The target is S-adenosylmethionine decarboxylase proenzyme from the Patescibacteria group.

Target sequence: MITQRFHYIFDAWGISPKNLNNKKLVDSLLKDVSKICKMRIIGGPLVVQGMEYNPGISGFCIIDFSHISIHTFSGPGEVCVDIFSCKPFNPEEVKKYLLKKLKVKAKNLFFFQVNYPSRR

Starting nanobody, numbered sequentially along its chain: QVKLEESGGGLVQAGGSLRLSCAASGRDFSTYIVGWFRQTPGKERELVAAIMWSGGSTHYADSVKGRFTISRDNAKSTVYLQMNSLKPEDTAVYYCAAKRFGSGLAYWGPGTQVTVSS

All structures and outcomes here are computed, so each verdict reflects a prediction and not a measured affinity.

Round 1. What happens when the starting nanobody receives G56N in CDR2, with F101P and G104R in CDR3?

Result: Predicted binding is greatly reduced. In the starting design, the backbones of Gly56 and Gly104 hydrogen-bond to target Asn115 and Glu78, respectively, while Phe101 rests against target Asp11. The variant cannot be placed reliably, so its contacts are unknown and no single substitution can be blamed. The starting nanobody remains the working design.

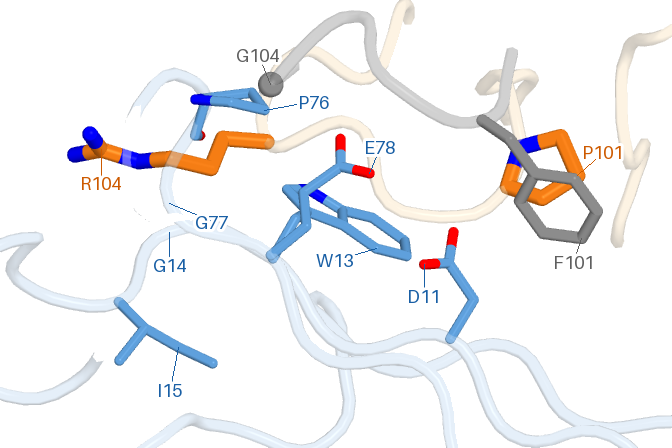
G104R and F101P overlaid on the earlier pose near target Asp11, Trp13 and Glu78, with old side chains gray, new ones orange and target residues blue. Each close-up shows one of several predicted models, with close polar atoms joined by dashes; the text counts only contacts that most of the models share.

Round 2. How do G56N and F101P fare alongside S57L in CDR2?

Result: The variant is predicted to bind worse and is dropped. Leu57 meets target Val114 in place of the hydrogen bond from Ser57 to the backbone of target Asn115, and Asn56 holds no stable contact. Pro101 only grazes the target, and binder Lys99 loses its salt bridge to target Asp11. The lost polar interactions may outweigh the new packing.

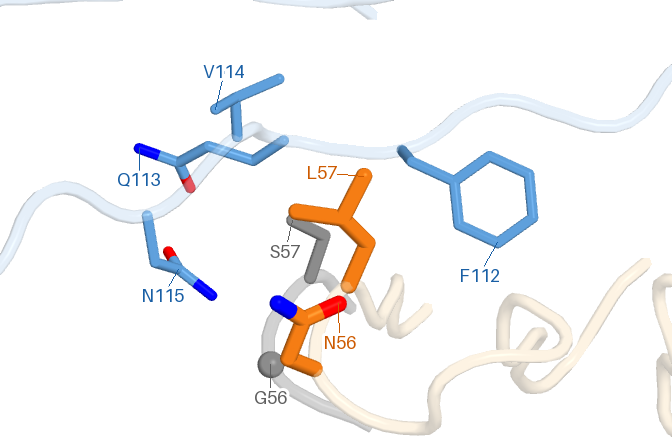
S57L and G56N beside target Val114 and Asn115.

Round 3. What follows from G56D and S57L, combined with R100L in CDR3?

Result: Predicted binding is reduced, and the working design stands. Both positions 56 and 57 give up their hydrogen bonds to target Asn115, although Leu57 reaches target Val114 and binder Ala50 gains contact with target Phe110. Position 100 only skims target Glu78 before and after, which makes CDR2 the likelier source of the loss.

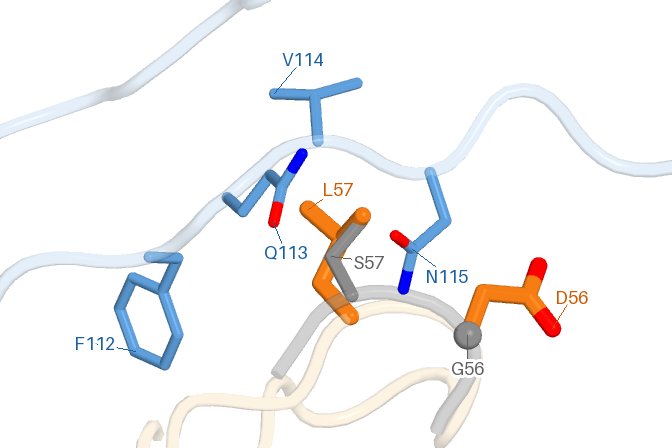
S57L and G56D along target residues Phe112 to Asn115.

Round 4. What is the effect of I51L, G55P and S57T, all in CDR2?

Result: Predicted binding is improved, and this becomes the working design. Thr57 trades the serine's hydrogen bond for packing against target Phe112 and Val114, which its extra methyl group may suit. Binder Gly56 gains a backbone-to-backbone hydrogen bond with target Asn115, and binder Ala50 settles against target Phe110. Leu51 hardly reaches the target and Pro55 has no stable contact, though either could shape the loop. The credit belongs to the set.

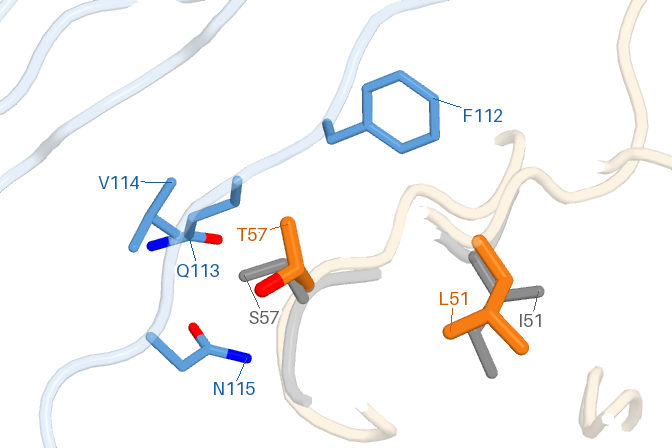
S57T and I51L with target Phe112, Val114 and Asn115.

Round 5. How does the design respond to I33L in CDR1?

Result: It is predicted to bind much worse, so Ile33 stays. Either side chain lies against target Phe110 and Phe112. With leucine, however, binder Ala50 and Lys99 lose their packing on target Phe110, and binder His59 loses a hydrogen bond to target Glu92. Moving the side chain's branch point apparently disturbs how neighboring residues seat.

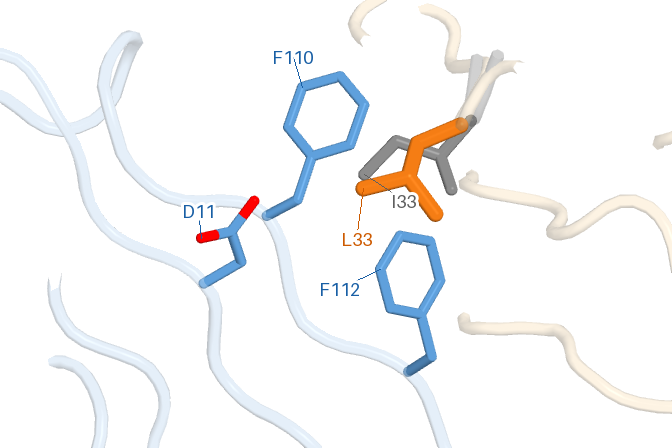
I33L beside target Phe110 and Phe112.

Round 6. What does G56L in CDR2 do on its own?

Result: The variant is predicted to bind better, and Leu56 joins the working design. It keeps the glycine's backbone hydrogen bonding to target Asn115 and adds packing against that residue and target Pro117. The gain probably comes from covering more surface while preserving the backbone pairing. In the framework, binder Glu44 exchanges contact with target Lys105 for a hydrogen bond to the backbone of target Ala106.

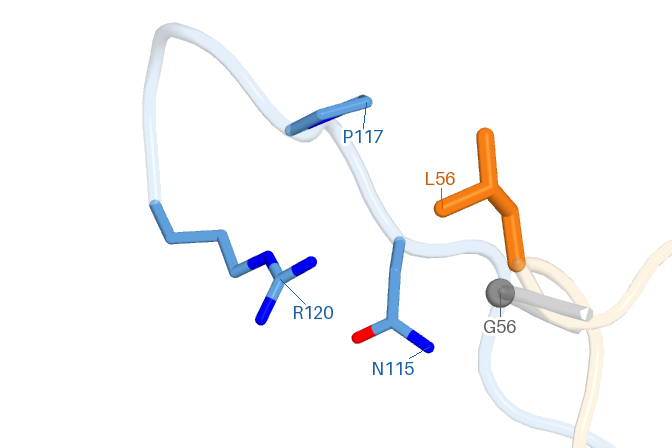
G56L with target Asn115, Pro117 and Arg120.

Round 7. What happens with G102Y in CDR3?

Result: Predicted binding is sharply reduced, and Gly102 is kept. The glycine's backbone hydrogen bond to target Glu78 gives way to tyrosine packing against target Phe73. An aromatic contact seems a poor exchange for a loop shape that presents its backbone to the carboxylate.

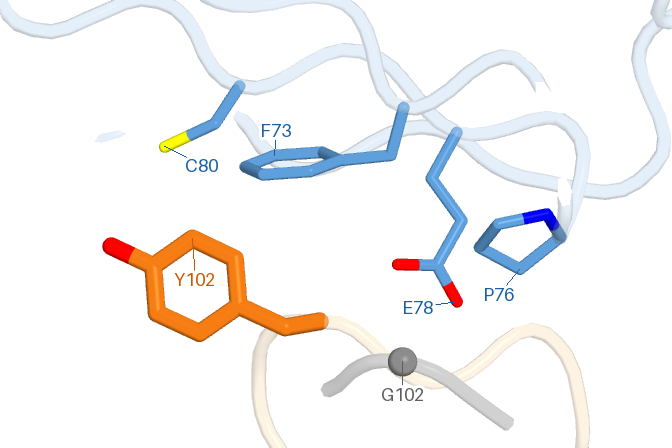
G102Y near target Phe73 and Glu78.

Round 8. How does A106Y, further along CDR3, compare with the working design?

Result: It is predicted to bind far worse and is discarded. Ala106 sets its methyl group against target Trp13, whereas the tyrosine variant has no dependable placement. There may simply be too little room for a ring beside that tryptophan.

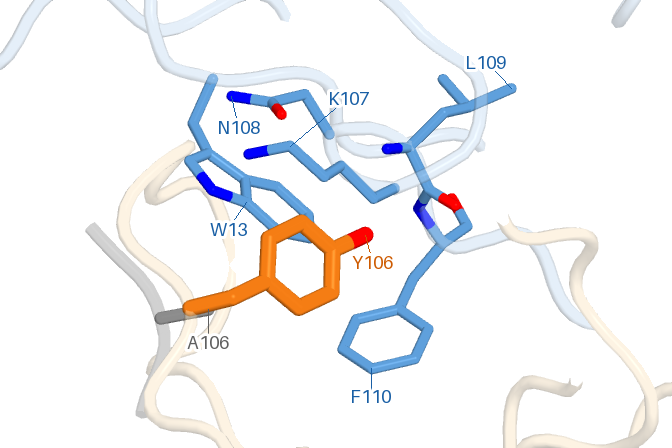
A106Y overlaid on the earlier pose near target Trp13, Lys107 and Phe110.

Round 9. What comes of L56D and T57L in CDR2, together with L105F in CDR3?

Result: Predicted binding is greatly reduced, and none is retained. The substitutions replace Leu56, which lies against target Asn115 and Pro117, Thr57, which contacts target Phe112 and Val114, and Leu105, which brushes target Trp13. The new pose is uncertain. A charged aspartate plausibly suits the proline's nonpolar ring poorly, but its effect is not isolated.

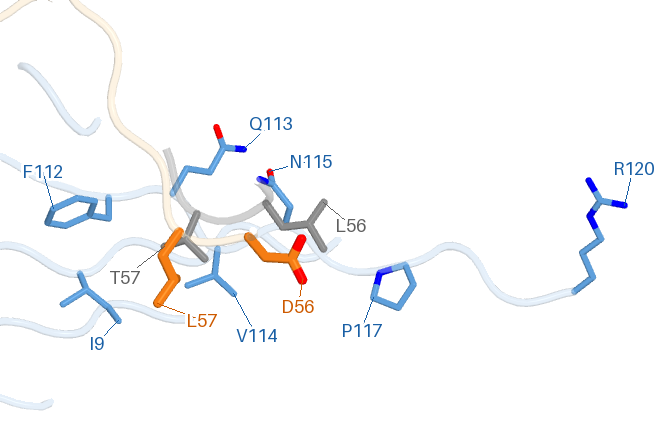
L56D and T57L with target Phe112, Val114, Asn115 and Pro117.

Round 10. What does L105K in CDR3 do?

Result: Predicted binding is essentially unchanged, and Leu105 stays. Leucine and lysine alike make only glancing contact with target Trp13. That a charge can replace a hydrophobic group suggests this side chain contributes little to the interface.

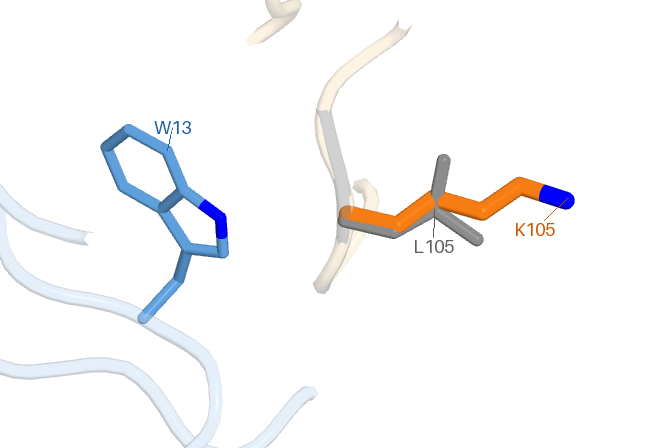
L105K near target Trp13.

Round 11. How do L56Y and H59L in CDR2 fare with G104M in CDR3?

Result: The combination is predicted to bind much worse and is set aside. In the working design, Leu56 engages target Asn115 and Pro117, His59 hydrogen-bonds to target Glu92 while leaning on target Phe111, and the Gly104 backbone bonds to target Glu78. With no trustworthy pose for the variant, contacts cannot show which substitution matters most.

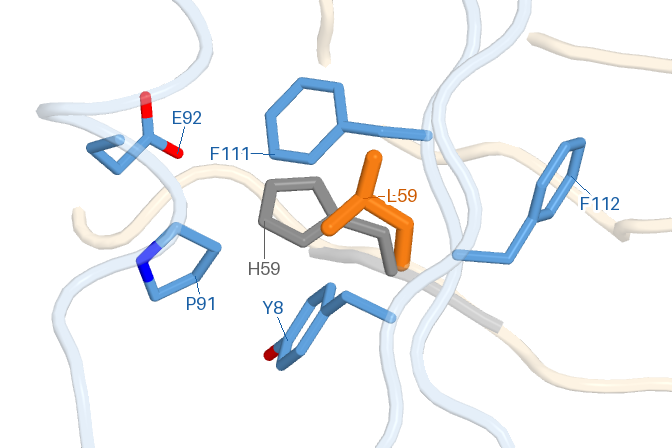
H59L overlaid on the earlier pose near target Glu92 and Phe111.

Round 12. What is the effect of G104D alone?

Result: Predicted binding is greatly reduced, so Gly104 remains. Its backbone hydrogen-bonds to target Glu78, while the aspartate variant cannot be positioned with confidence. Charge repulsion could contribute, but the variants carrying arginine or methionine here also fare badly, albeit with other substitutions. A need for glycine's small size or flexibility would fit all three.

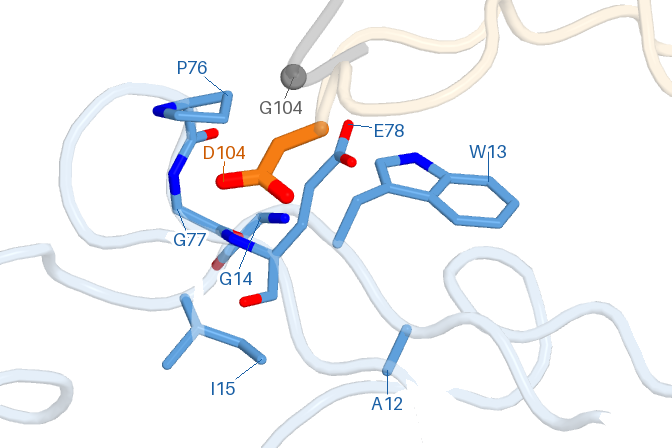
G104D overlaid on the earlier pose near target Trp13, Gly14 and Glu78.

Round 13. What happens with G35F in CDR1?

Result: This variant is predicted to bind far worse and is dropped. Gly35 only just reaches target Phe110, and no reliable pose emerges with phenylalanine. Light contact need not mean spare room, and the added ring may crowd the target or the nanobody's own side chains.

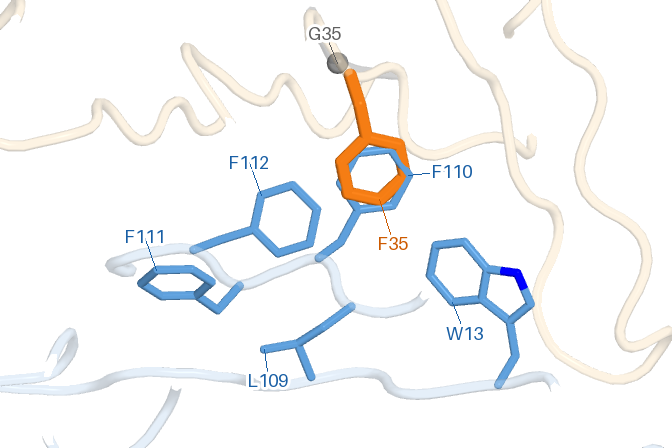
G35F overlaid on the earlier pose near target Trp13 and Phe110.

Round 14. How does H59I in CDR2 affect the design?

Result: Predicted binding is strongly reduced, and His59 is kept. Histidine offers both a hydrogen bond to target Glu92 and a flat ring against target Phe111. The variant's placement is uncertain, but an isoleucine side chain can supply neither feature. The same limitation may apply to Leu59 in round 11.

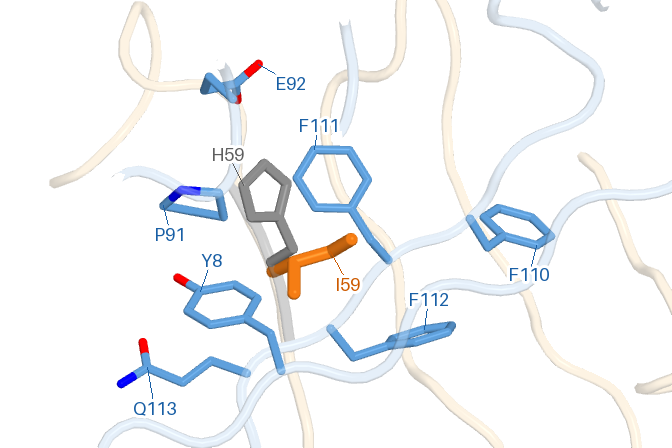
H59I overlaid on the earlier pose near target Tyr8, Glu92 and Phe111.

Round 15. What follows from L51W in CDR2?

Result: The variant is predicted to bind worse, so Leu51 stays. Both residues merely graze target Phe112. Elsewhere, binder Lys99 loses its packing against target Phe110, and binder Asp62 is no longer close to the like charge of target Glu92. The bulky indole may shift the interface in a way that costs more than the eased repulsion returns.

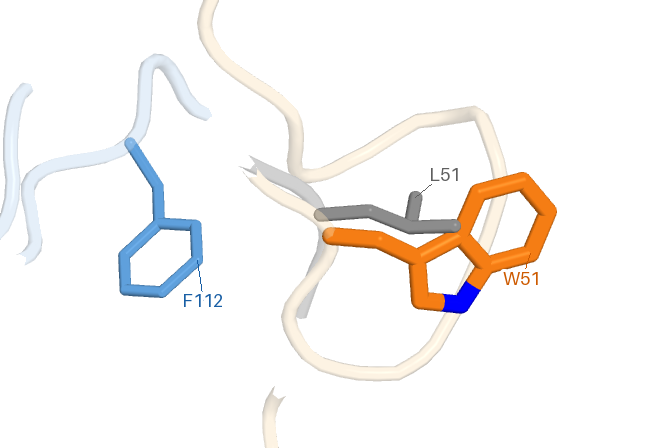
L51W near target Phe112.

Round 16. What do T31S in CDR1 and K99R and F101I in CDR3 do together?

Result: Predicted binding is improved, and all three enter the working design. Like the lysine, Arg99 forms salt bridges with target Asp11 and Glu78 and lies against target Trp13 and Phe110. Ile101 touches target Asp11 more lightly than Phe101 does, and position 31 has no stable contact either way. Arginine's broad guanidinium group may span the acidic pair better, but the contacts do not establish the cause.

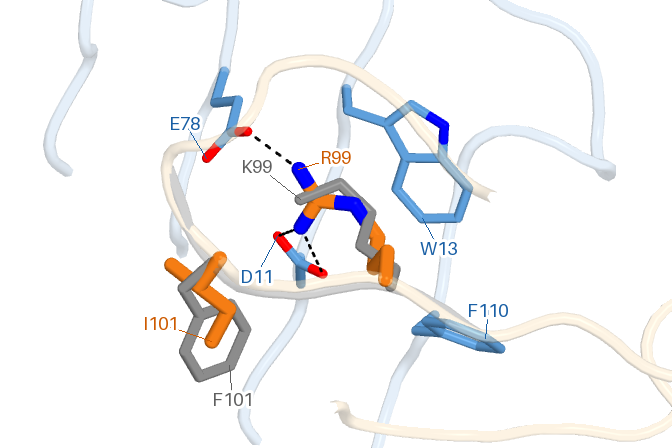
K99R and F101I with target Asp11, Trp13, Glu78 and Phe110.

Round 17. How does S31E fare with the reversions L51I and R99K?

Result: Predicted binding is greatly reduced, and the working design stands. Lys99 keeps the salt bridges but lacks the arginine's contact with target Phe110, which binder Ala50 also loses. Hydrogen bonds from binder His59 to target Glu92 and from the binder Ser103 backbone to target Glu78 disappear. Positions 31 and 51 still have little or no contact, so any part they play is probably indirect.

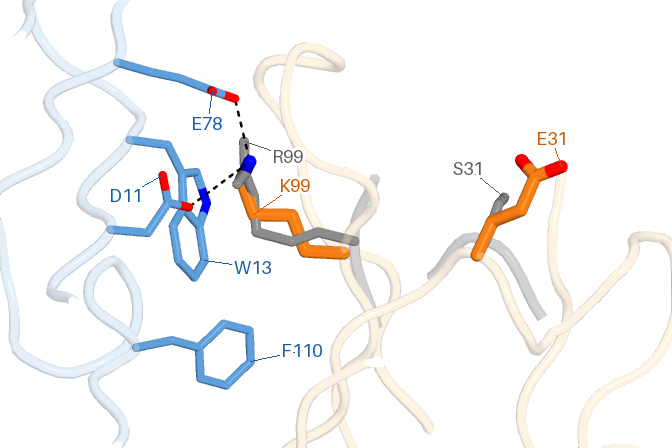
R99K and S31E, with target Asp11, Glu78 and Phe110.

Round 18. What happens when CDR2 takes L51I, L56G and T57L?

Result: The variant is predicted to bind much worse and is not kept. Gly56 loses the leucine's packing against target Pro117 and its backbone bonding to target Asn115. Position 57 moves from target Phe112 to Val114, while binder His59 gains contact with target Phe112 but loses its bond to target Glu92. Since Gly56 supports backbone pairing in round 4, the accompanying substitutions may help displace the loop.

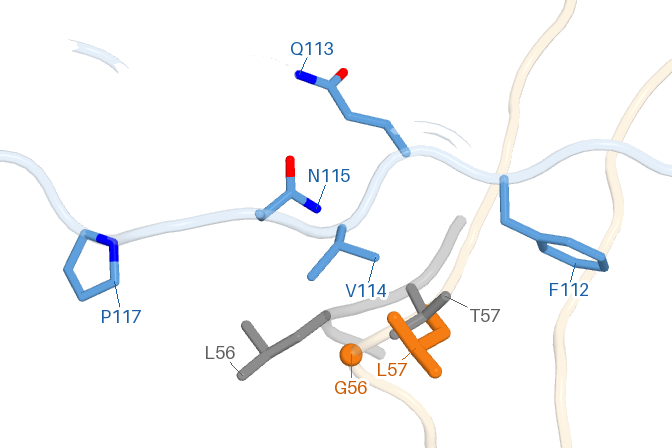
L56G and T57L with target Phe112, Val114, Asn115 and Pro117.

Round 19. What does T57I in CDR2 do alone?

Result: Predicted binding is about the same, and Thr57 stays. Both side chains rest against target Phe112, so the threonine hydroxyl appears dispensable. Both also branch at the beta carbon, a shape that may fit better than leucine, although Leu57 is only ever tested alongside other substitutions.

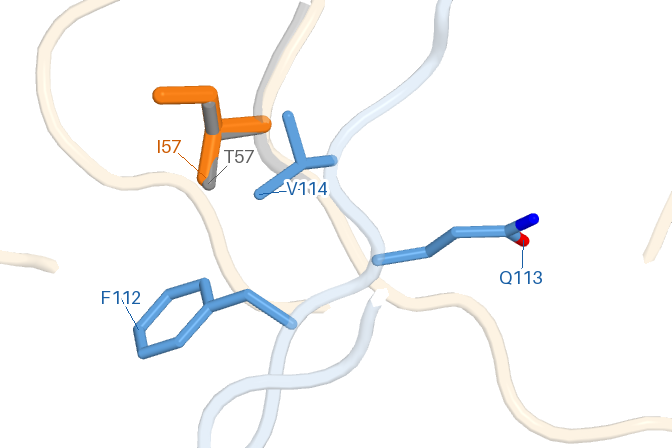
T57I beside target Phe112, Gln113 and Val114.

The best design overall comes from round 16 and carries T31S, I51L, G55P, G56L, S57T, K99R and F101I. It is predicted to bind far better than the starting nanobody, and its interface is modelled with confidence.

Final sequence: QVKLEESGGGLVQAGGSLRLSCAASGRDFSSYIVGWFRQTPGKERELVAALMWSPLTTHYADSVKGRFTISRDNAKSTVYLQMNSLKPEDTAVYYCAARRIGSGLAYWGPGTQVTVSS

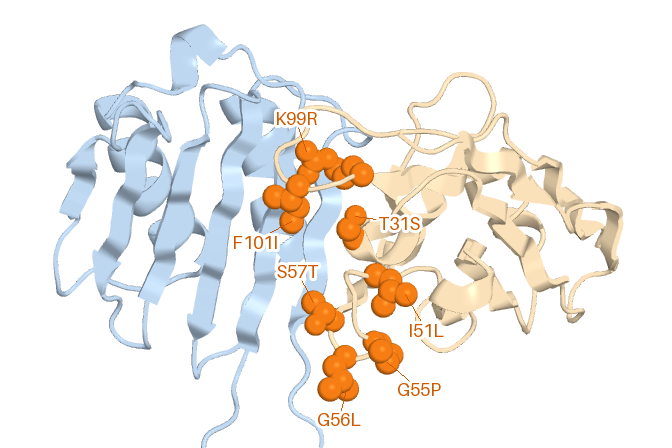
The whole final complex, with the target pale blue, the binder pale orange and side chains that differ from the start as orange spheres.

The predictions favor a binder that closely covers the target's aromatic strand, Phe110 to Phe112, using Ile33, Phe37, Leu47, Ala50 and Met52. In CDR2, they favor backbone pairing from Leu56 and Thr58 to target Asn115 and Gln113, with the leucine side chain reaching target Pro117. Binder position 57 accepts threonine or isoleucine, while position 59 prefers histidine, which combines packing with a hydrogen bond to target Glu92.

In CDR3, the favored arrangement has a long, positive side chain at 99, arginine in the best design, bridging target Asp11 and Glu78. The backbone of binder Gly102, Ser103 and Gly104 bonds to that same glutamate, and the binder's small Ala106 fits against target Trp13. Binder position 105 tolerates lysine as well as leucine.

The predictions argue against large aromatic side chains at binder positions 35, 51, 102 and 106, replacement of Gly104, leucine at 33 and an aliphatic residue at 59. They favor added packing where it leaves the existing backbone hydrogen bonds in place.